CheW is a coupling protein that links bacterial chemoreceptors to their signalling kinase, and the target here comes from Actinomycetota. The site is a patch of strands and neighbouring loops, with hydrophobic side chains flanked by polar and charged ones. The binder is a 126-residue nanobody, numbered sequentially along its chain rather than by an antibody scheme.

Target sequence: MVSASRRKADLTVARVGQLHIGFRLEAVQEVLMGTSITPVPLADPGCAGLINVRGEIMSVVDLAARLDVEPQPEDGKPPSQVIVRTSRGLVAVTVDRVNDVVHAPAEAHEEVQAQTAEFFSGAYALAGRLVLVLDIDRVVWGNIRDAAA

Starting nanobody: QVQLVESGGGPVEAGGSLRLSCAASGRTRRLWDMAWFRQAPGKEREFLSVLNLIIDKPSIADSVKGRFTMSRDPAKITVYLQMNGLKPEDTAVYYCAASRQAADSDPEDIRNYGDWGQGTQVTVSS

A model of the two together, with the target as the first chain:
Amino acid sequence: MVSASRRKADLTVARVGQLHIGFRLEAVQEVLMGTSITPVPLADPGCAGLINVRGEIMSVVDLAARLDVEPQPEDGKPPSQVIVRTSRGLVAVTVDRVNDVVHAPAEAHEEVQAQTAEFFSGAYALAGRLVLVLDIDRVVWGNIRDAAA
Amino acid sequence: QVQLVESGGGPVEAGGSLRLSCAASGRTRRLWDMAWFRQAPGKEREFLSVLNLIIDKPSIADSVKGRFTMSRDPAKITVYLQMNGLKPEDTAVYYCAASRQAADSDPEDIRNYGDWGQGTQVTVSS
Repeated sequence: MVSASRRKADLTVARVGQLHIGFRLEAVQEVLMGTSITPVPLADPGCAGLINVRGEIMSVVDLAARLDVEPQPEDGKPPSQVIVRTSRGLVAVTVDRVNDVVHAPAEAHEEVQAQTAEFFSGAYALAGRLVLVLDIDRVVWGNIRDAAA
Repeated sequence: QVQLVESGGGPVEAGGSLRLSCAASGRTRRLWDMAWFRQAPGKEREFLSVLNLIIDKPSIADSVKGRFTMSRDPAKITVYLQMNGLKPEDTAVYYCAASRQAADSDPEDIRNYGDWGQGTQVTVSS
């Protein structure tokens, strides 16, 4: 009995630019809206700063910058922070907005091509959209990518 | 900015086959779809096929389904259009196009493609 459990997923779905980004539900601790971020001078690209969540200080990843996409915030609304559990602790990930939780069936699963997707562990084709499942540790803790040639 | 270069066109007899290639270079990491269109003299560009580069999933227009197939090189951003059973009405300039737009876009809509190749002529003799 292969694959069916490998392919279904419960996902928190967010928008980053024109992309639909899926976070595995089991990795999401909570979602915050409009949280103040303390900037950190000279931070690596993709780092938006620090936040304090009930006394716990954690790094904030600017996902649009990390993915090299143009953010598309909703007019009059602040971005959201998805608090995620990583192999090295909690990190906040900034997204344009969080839409919903979806329960993706195994039949919707698509494998992501390795040479065109560096930050994604899979995808689901759902109701006319492609939801890209984020590889949290690769996005947050991965090194600067090797030069293309 | 992405550069697209088509190759593989030329003359062919009716019933024959051709394989067109399109190589992409430049800022290819953000490519979403690559597509084939064709344009016969005096006609508008016609959608033929699209391949989503994220999941390697092709779609073929009904007018050529069963005769044309689209695929890619797994190691690089090069797509192919395999054309079998060619007919004189397939004579056209064949264009490769690329989109950086996300999945909400209609892949058949020519306006969603920001980068285009120069085209390659296919001429099918009877």

All structures and outcomes here come from computer prediction, and none from an assay. Each mutant edits the nanobody and is compared with the parent sequence, the best design up to that point.

## Mutant 1: positions 29, 53, 54 and 104

Arginine 29 to serine, leucine 53 to isoleucine, isoleucine 54 to methionine and aspartate 104 to glycine give a large predicted loss. In the parent, Leu53 and Ile54 of CDR2 hydrogen-bond through their backbones to target Thr116 and Gln113, while Asp104 of CDR3 engages target Arg15 and His20. The mutant cannot be placed reliably, and no single edit can be blamed.

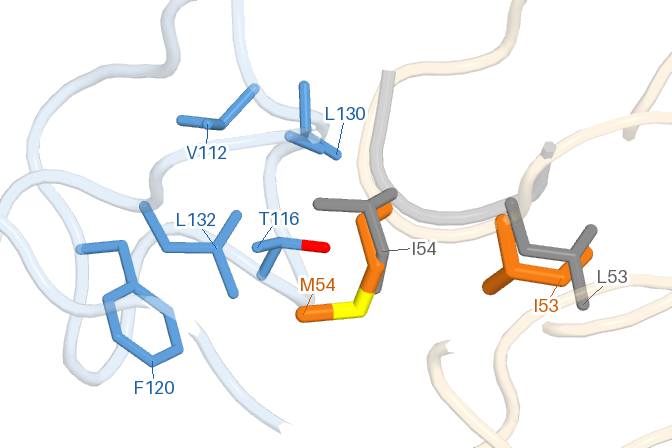
Isoleucine 54 to methionine and leucine 53 to isoleucine near target Thr116 and Leu130, with old side chains gray, new ones orange and target residues blue. The close-ups each come from a single predicted structure, whose polar contacts are dashed; a bond that most other predictions lack is treated as absent in the text.

## Mutant 2: position 30

With arginine 30 to glutamate, computed binding goes down sharply. Arg30, in CDR1, forms a salt bridge with target Asp68 and hydrogen-bonds to that loop's backbone. Glutamate brings like charges together, which probably explains why no credible complex emerges.

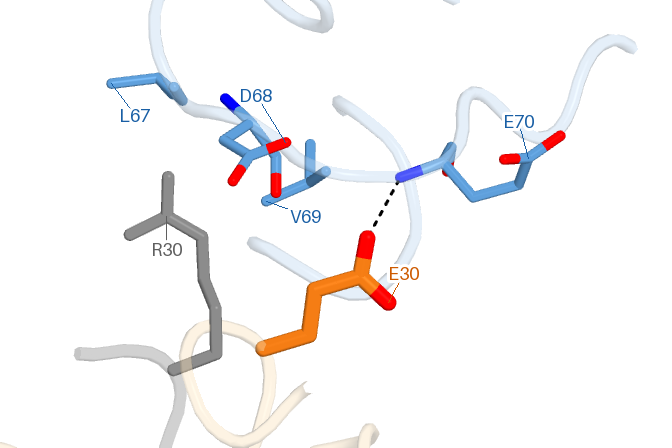
Arginine 30 to glutamate beside target Leu67, Asp68 and Glu70.

## Mutant 3: position 56

Aspartate 56 to glycine scores level with the parent sequence and is not kept. Asp56 rests against target Gln113, which glycine only grazes. Binder Ile55 gains a backbone hydrogen bond to Gln113, while Arg30 loses one to target Leu67. The aspartate seems dispensable.

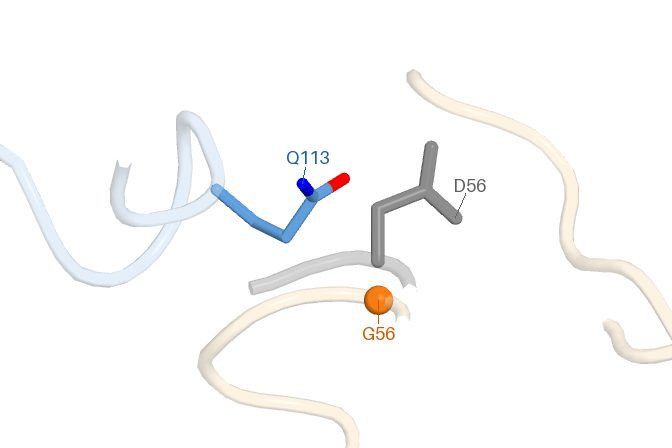
Aspartate 56 to glycine next to target Gln113.

## Mutant 4: positions 29, 30, 53 and 55

The combination of arginine 29 to tyrosine, arginine 30 to glycine, leucine 53 to glycine and isoleucine 55 to leucine is predicted to bind far worse. Its placement is uncertain. Glycine cannot replace Arg30's salt bridge, and leucine reshapes a side chain that lay against target Glu110 and Leu130, so there are several possible causes.

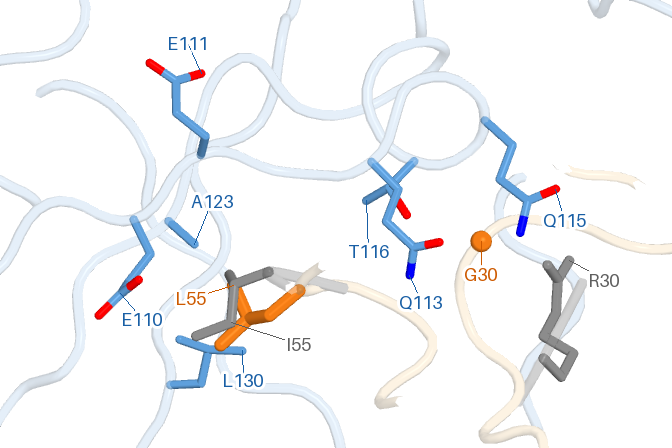
Isoleucine 55 to leucine and arginine 30 to glycine, with target Glu110, Gln113 and Leu130.

## Mutant 5: positions 29, 30, 55 and 56

Arginine 29 to valine, arginine 30 to glutamate, isoleucine 55 to threonine and aspartate 56 to glutamine together score far below the parent sequence. No dependable binding mode appears. The charge reversal facing target Asp68 did this alone in mutant 2, so we learn little about the other edits.

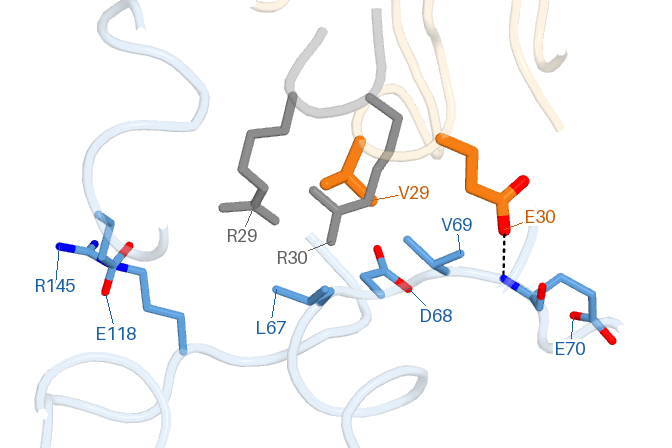
Arginine 30 to glutamate and arginine 29 to valine near target Asp68, Glu118 and Arg145.

## Mutant 6: positions 32, 55, 57 and 102

After tryptophan 32 to valine, isoleucine 55 to histidine, lysine 57 to arginine and alanine 102 to tyrosine, computed binding drops steeply. Trp32 covers target Leu19, Leu130 and Leu132, and Lys57 pairs with target Glu110. Arginine keeps the charge, so lost hydrophobic contact at 32 or 55 is a plausible cause, but the modelled complex is too uncertain to tell.

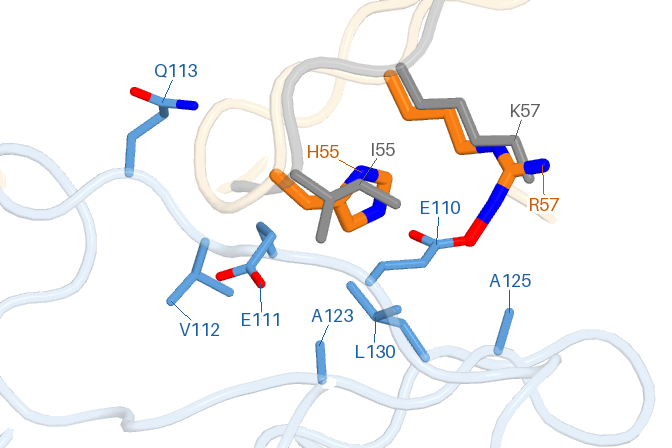
Isoleucine 55 to histidine and lysine 57 to arginine near target Glu110 and Leu130.

## Mutant 7: position 54

Isoleucine 54 to glutamate brings a large predicted loss. Ile54 leans on target Leu130, and the mutant has no convincing docked position. Glutamate could in principle keep the backbone hydrogen bond to target Gln113, so the likelier problem is a charge in hydrophobic surroundings.

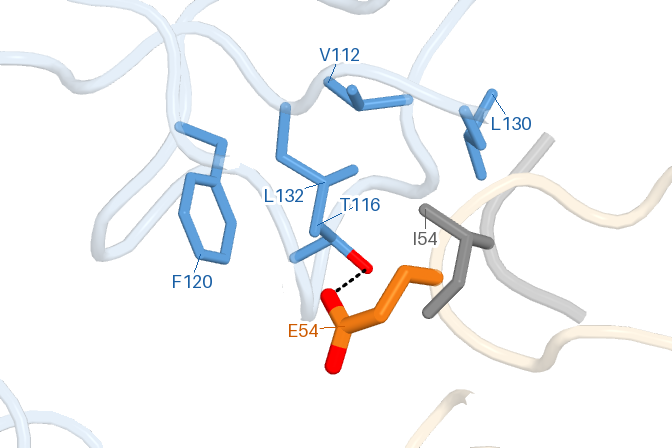
Isoleucine 54 to glutamate among target Val112, Phe120, Leu130 and Leu132.

## Mutant 8: positions 53, 56, 102 and 104

Changing leucine 53 to glutamate, aspartate 56 to asparagine, alanine 102 to isoleucine and aspartate 104 to serine sends computed binding far down. Serine gives up Asp104's salt bridge to target Arg15, and glutamate adds a charge beside binder Ile54. Without a trustworthy structure, these remain only suspects.

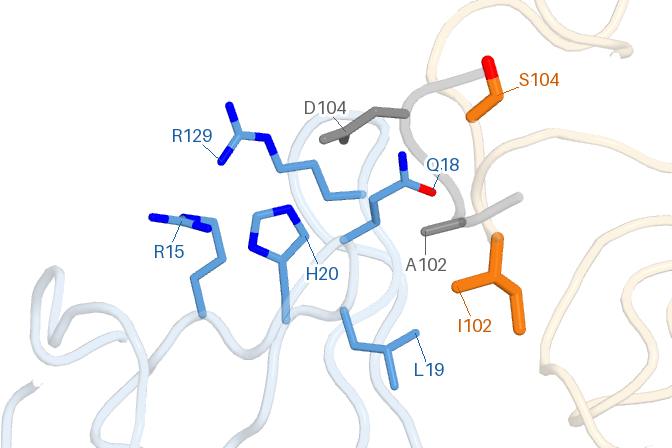
Aspartate 104 to serine and alanine 102 to isoleucine near target Arg15, Gln18 and His20.

## Mutant 9: positions 32, 56, 102 and 103

Tryptophan 32 to phenylalanine, aspartate 56 to glycine, alanine 102 to threonine and alanine 103 to isoleucine give a predicted gain, and all four enter the parent sequence. The smaller ring at 32 keeps target Leu19 and Leu132, leaves Leu130 and reaches Val69 and Phe120. Thr102 now meets Leu130, which alanine did not, while Gly56 and Ile103 make little or no contact.

Elsewhere, binder Ile54 gains target Phe120 and Leu132, framework Arg72 hydrogen-bonds to target Thr116, and Arg30 loses its bond to target Leu67. The hydrophobic patch appears better filled, though no one edit can take the credit.

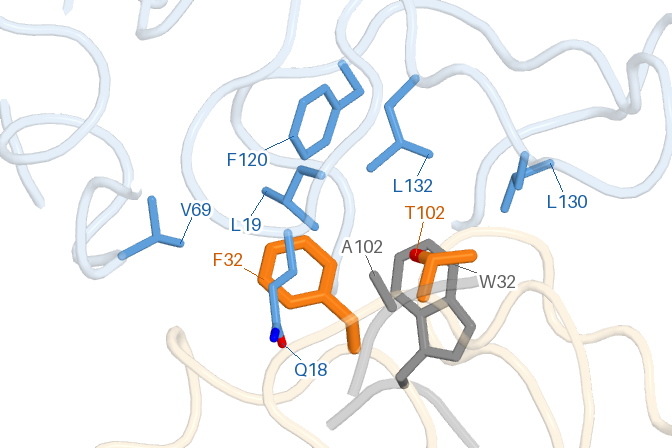
Tryptophan 32 to phenylalanine and alanine 102 to threonine against target Leu19, Val69, Phe120, Leu130 and Leu132.

## Mutant 10: position 54

Isoleucine 54 to glycine is predicted to bind much worse. In the new parent, Ile54 nestles among target Val112, Phe120 and Leu132. Glycine would leave that space empty and loosen the backbone that bonds to target Gln113, which may be why the complex no longer forms convincingly.

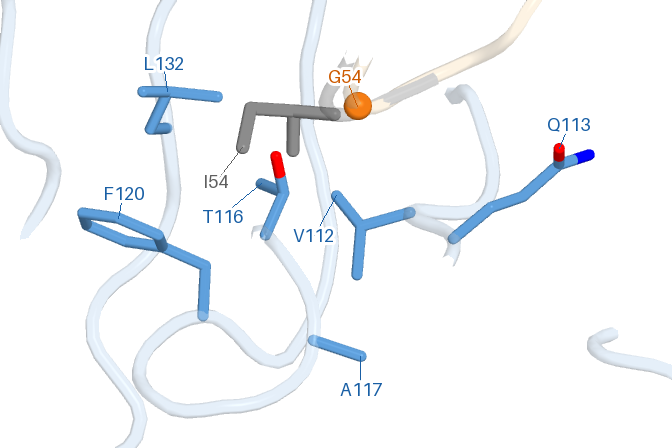
Isoleucine 54 to glycine, surrounded by target Val112, Gln113, Phe120 and Leu132.

## Mutant 11: position 32

Phenylalanine 32 to methionine scores below the parent sequence. Methionine holds on to target Leu19 but lets go of Val69, Phe120 and Leu132. In the binder framework, Arg72 loses its hydrogen bond to target Thr116, while Pro74 gains a backbone bond to target Gln115. A flexible chain apparently covers this patch less well than a flat ring.

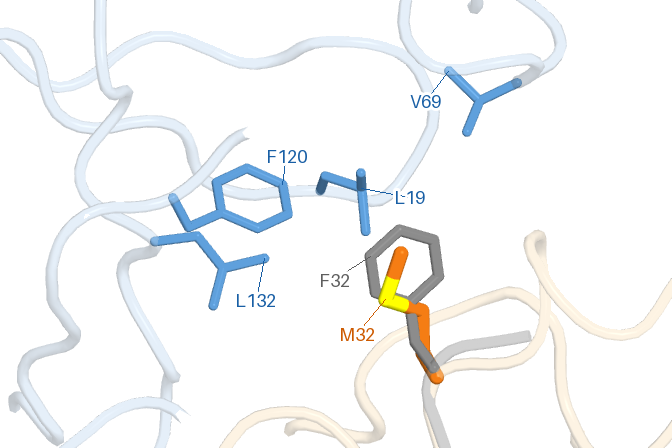
Phenylalanine 32 to methionine facing target Leu19, Val69, Phe120 and Leu132.

## Mutant 12: position 54

For isoleucine 54 to phenylalanine, the predicted loss is large. The ring keeps target Leu132 and the backbone bond to Gln113, but trades Val112 and Phe120 for Leu19, Thr116 and Leu130. Binder Phe32 loses target Phe120 and Leu132, and Leu53 loses its bond to Thr116. The extra bulk seems to crowd its neighbours out.

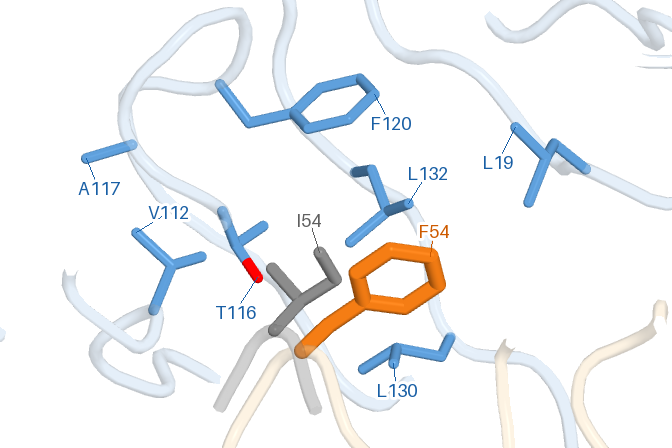
Isoleucine 54 to phenylalanine among target Leu19, Thr116, Phe120, Leu130 and Leu132.

## Mutant 13: position 99

With serine 99 to alanine, computed binding goes up, and the edit is carried forward. Neither residue makes lasting contact with the target, so the contacts do not explain the gain. An effect on the shape of CDR3 is one possibility.

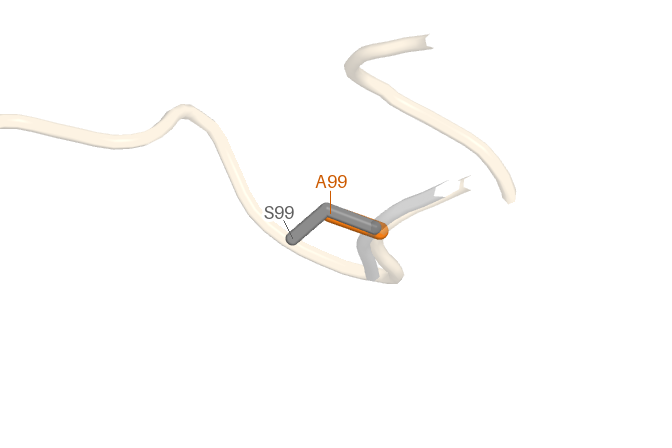
Serine 99 to alanine, with no target residue close enough to draw.

## Mutant 14: position 101

Glutamine 101 to phenylalanine is predicted to bind better and joins the parent sequence. Both side chains lie against target Gln18. The ring may offer a broader, more rigid surface there, although no new partner appears to account for the gain.

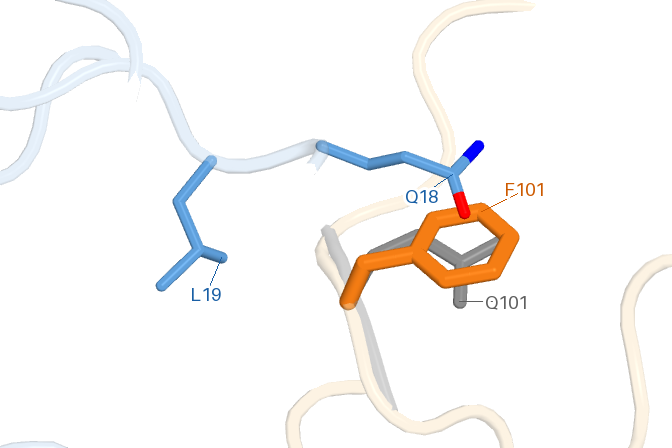
Glutamine 101 to phenylalanine beside target Gln18 and Leu19.

## Mutant 15: positions 27, 53, 54 and 104

Arginine 27 to tyrosine, leucine 53 to isoleucine, isoleucine 54 to leucine and aspartate 104 to threonine score far below the parent sequence. The prediction settles on no clear arrangement. The edits remove the salt bridge Arg27 now makes with target Asp68, alter the branching at 53 and 54, and replace the partner of target His20, so their effects cannot be separated.

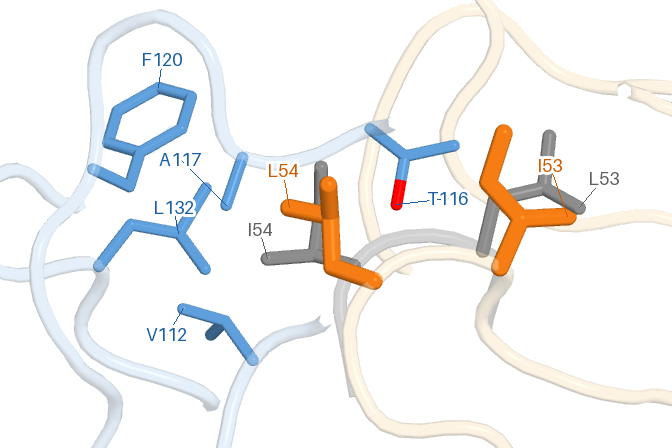
Isoleucine 54 to leucine and leucine 53 to isoleucine near target Val112, Thr116 and Phe120.

## Mutant 16: positions 29, 30, 32 and 56

A large predicted loss follows arginine 29 to isoleucine, arginine 30 to glutamine, phenylalanine 32 to leucine and glycine 56 to glutamate. In this parent, Arg29 pairs with target Glu118 and Arg30 with target Asp68. Removing both charges along with the ring at 32 plausibly weakens CDR1's hold, though no reliable complex is available to check.

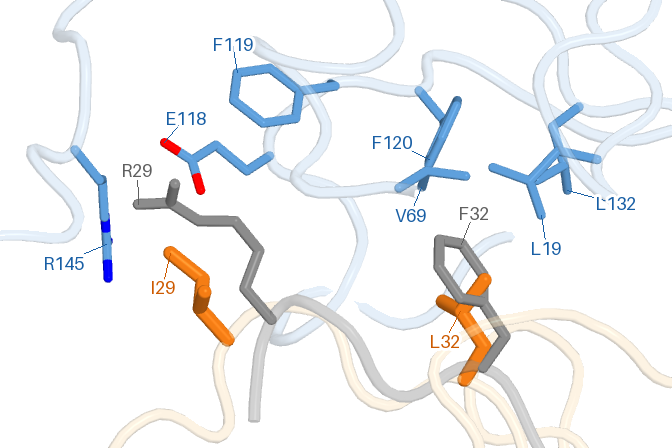
Arginine 29 to isoleucine and phenylalanine 32 to leucine near target Leu19, Glu118 and Phe120.

## Mutant 17: positions 102, 104, 105 and 110

Threonine 102 to valine, aspartate 104 to glutamate, serine 105 to threonine and isoleucine 110 to leucine lower computed binding. Val102 still touches target Leu130, and binder positions 105 and 110 stay clear of the target. Glu104 keeps the hydrogen bond to target His20 but rests on Arg129 instead. The longer acid may fit less well, although it is not tested alone.

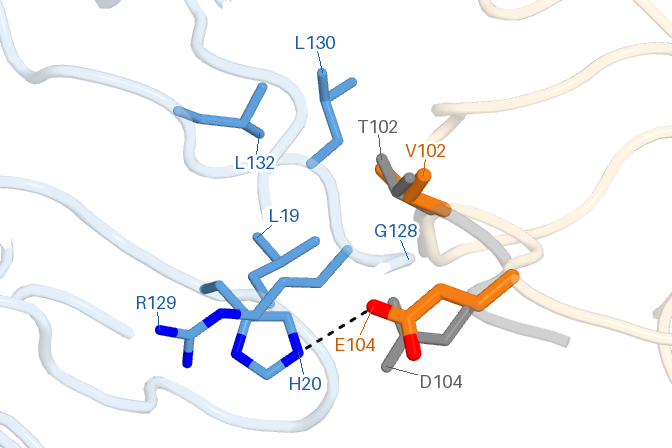
Aspartate 104 to glutamate and threonine 102 to valine near target His20, Arg129 and Leu130.

## Mutant 18: position 104

Aspartate 104 to threonine is predicted to bind far worse. Aspartate hydrogen-bonds to target His20 and sits against it. Threonine instead bonds to the backbone of target Gly128 and touches Gly128 and Arg129. These contacts apparently cannot make up for losing the acid and its His20 partner.

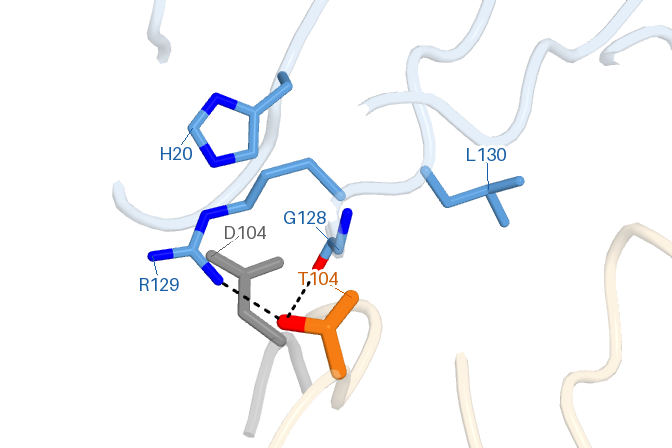
Aspartate 104 to threonine near target His20, Gly128 and Arg129.

## The resulting design

Mutant 14 is the best overall. It carries Phe32, Gly56, Ala99, Phe101, Thr102 and Ile103, has a confidently modelled interface, and is predicted to bind far better than the starting nanobody.

Final sequence: QVQLVESGGGPVEAGGSLRLSCAASGRTRRLFDMAWFRQAPGKEREFLSVLNLIIGKPSIADSVKGRFTMSRDPAKITVYLQMNGLKPEDTAVYYCAAARFTIDSDPEDIRNYGDWGQGTQVTVSS

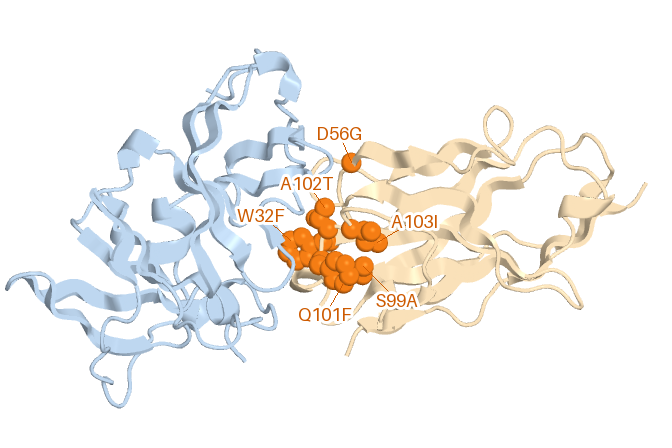
The whole final complex, with the target pale blue, the binder pale orange and side chains that differ from the start as orange spheres.

## What CheW wants from a binder

The predictions favor a closely fitted hydrophobic core. Binder Phe32 and Ile54 share the patch formed by target Leu19, Val69, Val112, Phe120 and Leu132, while binder Ile55 and Thr102 cover target Leu130. Position 32 does best with an aromatic ring, and 54 with a medium-sized, branched side chain whose backbone bonds to target Gln113.

Around that core, they favor complementary charge. Binder Arg30 faces target Asp68, and Asp104 bonds to target His20. Binder Arg27, Arg29 and Lys57 also pair with target acids, though none is tested alone. In CDR3, alanine is preferred to serine at 99 and phenylalanine to glutamine at 101, while position 56 in CDR2 needs no side chain.

The predictions argue against an acid at 30, methionine at 32, threonine at 104, and a charge, a gap or a bulky ring at 54.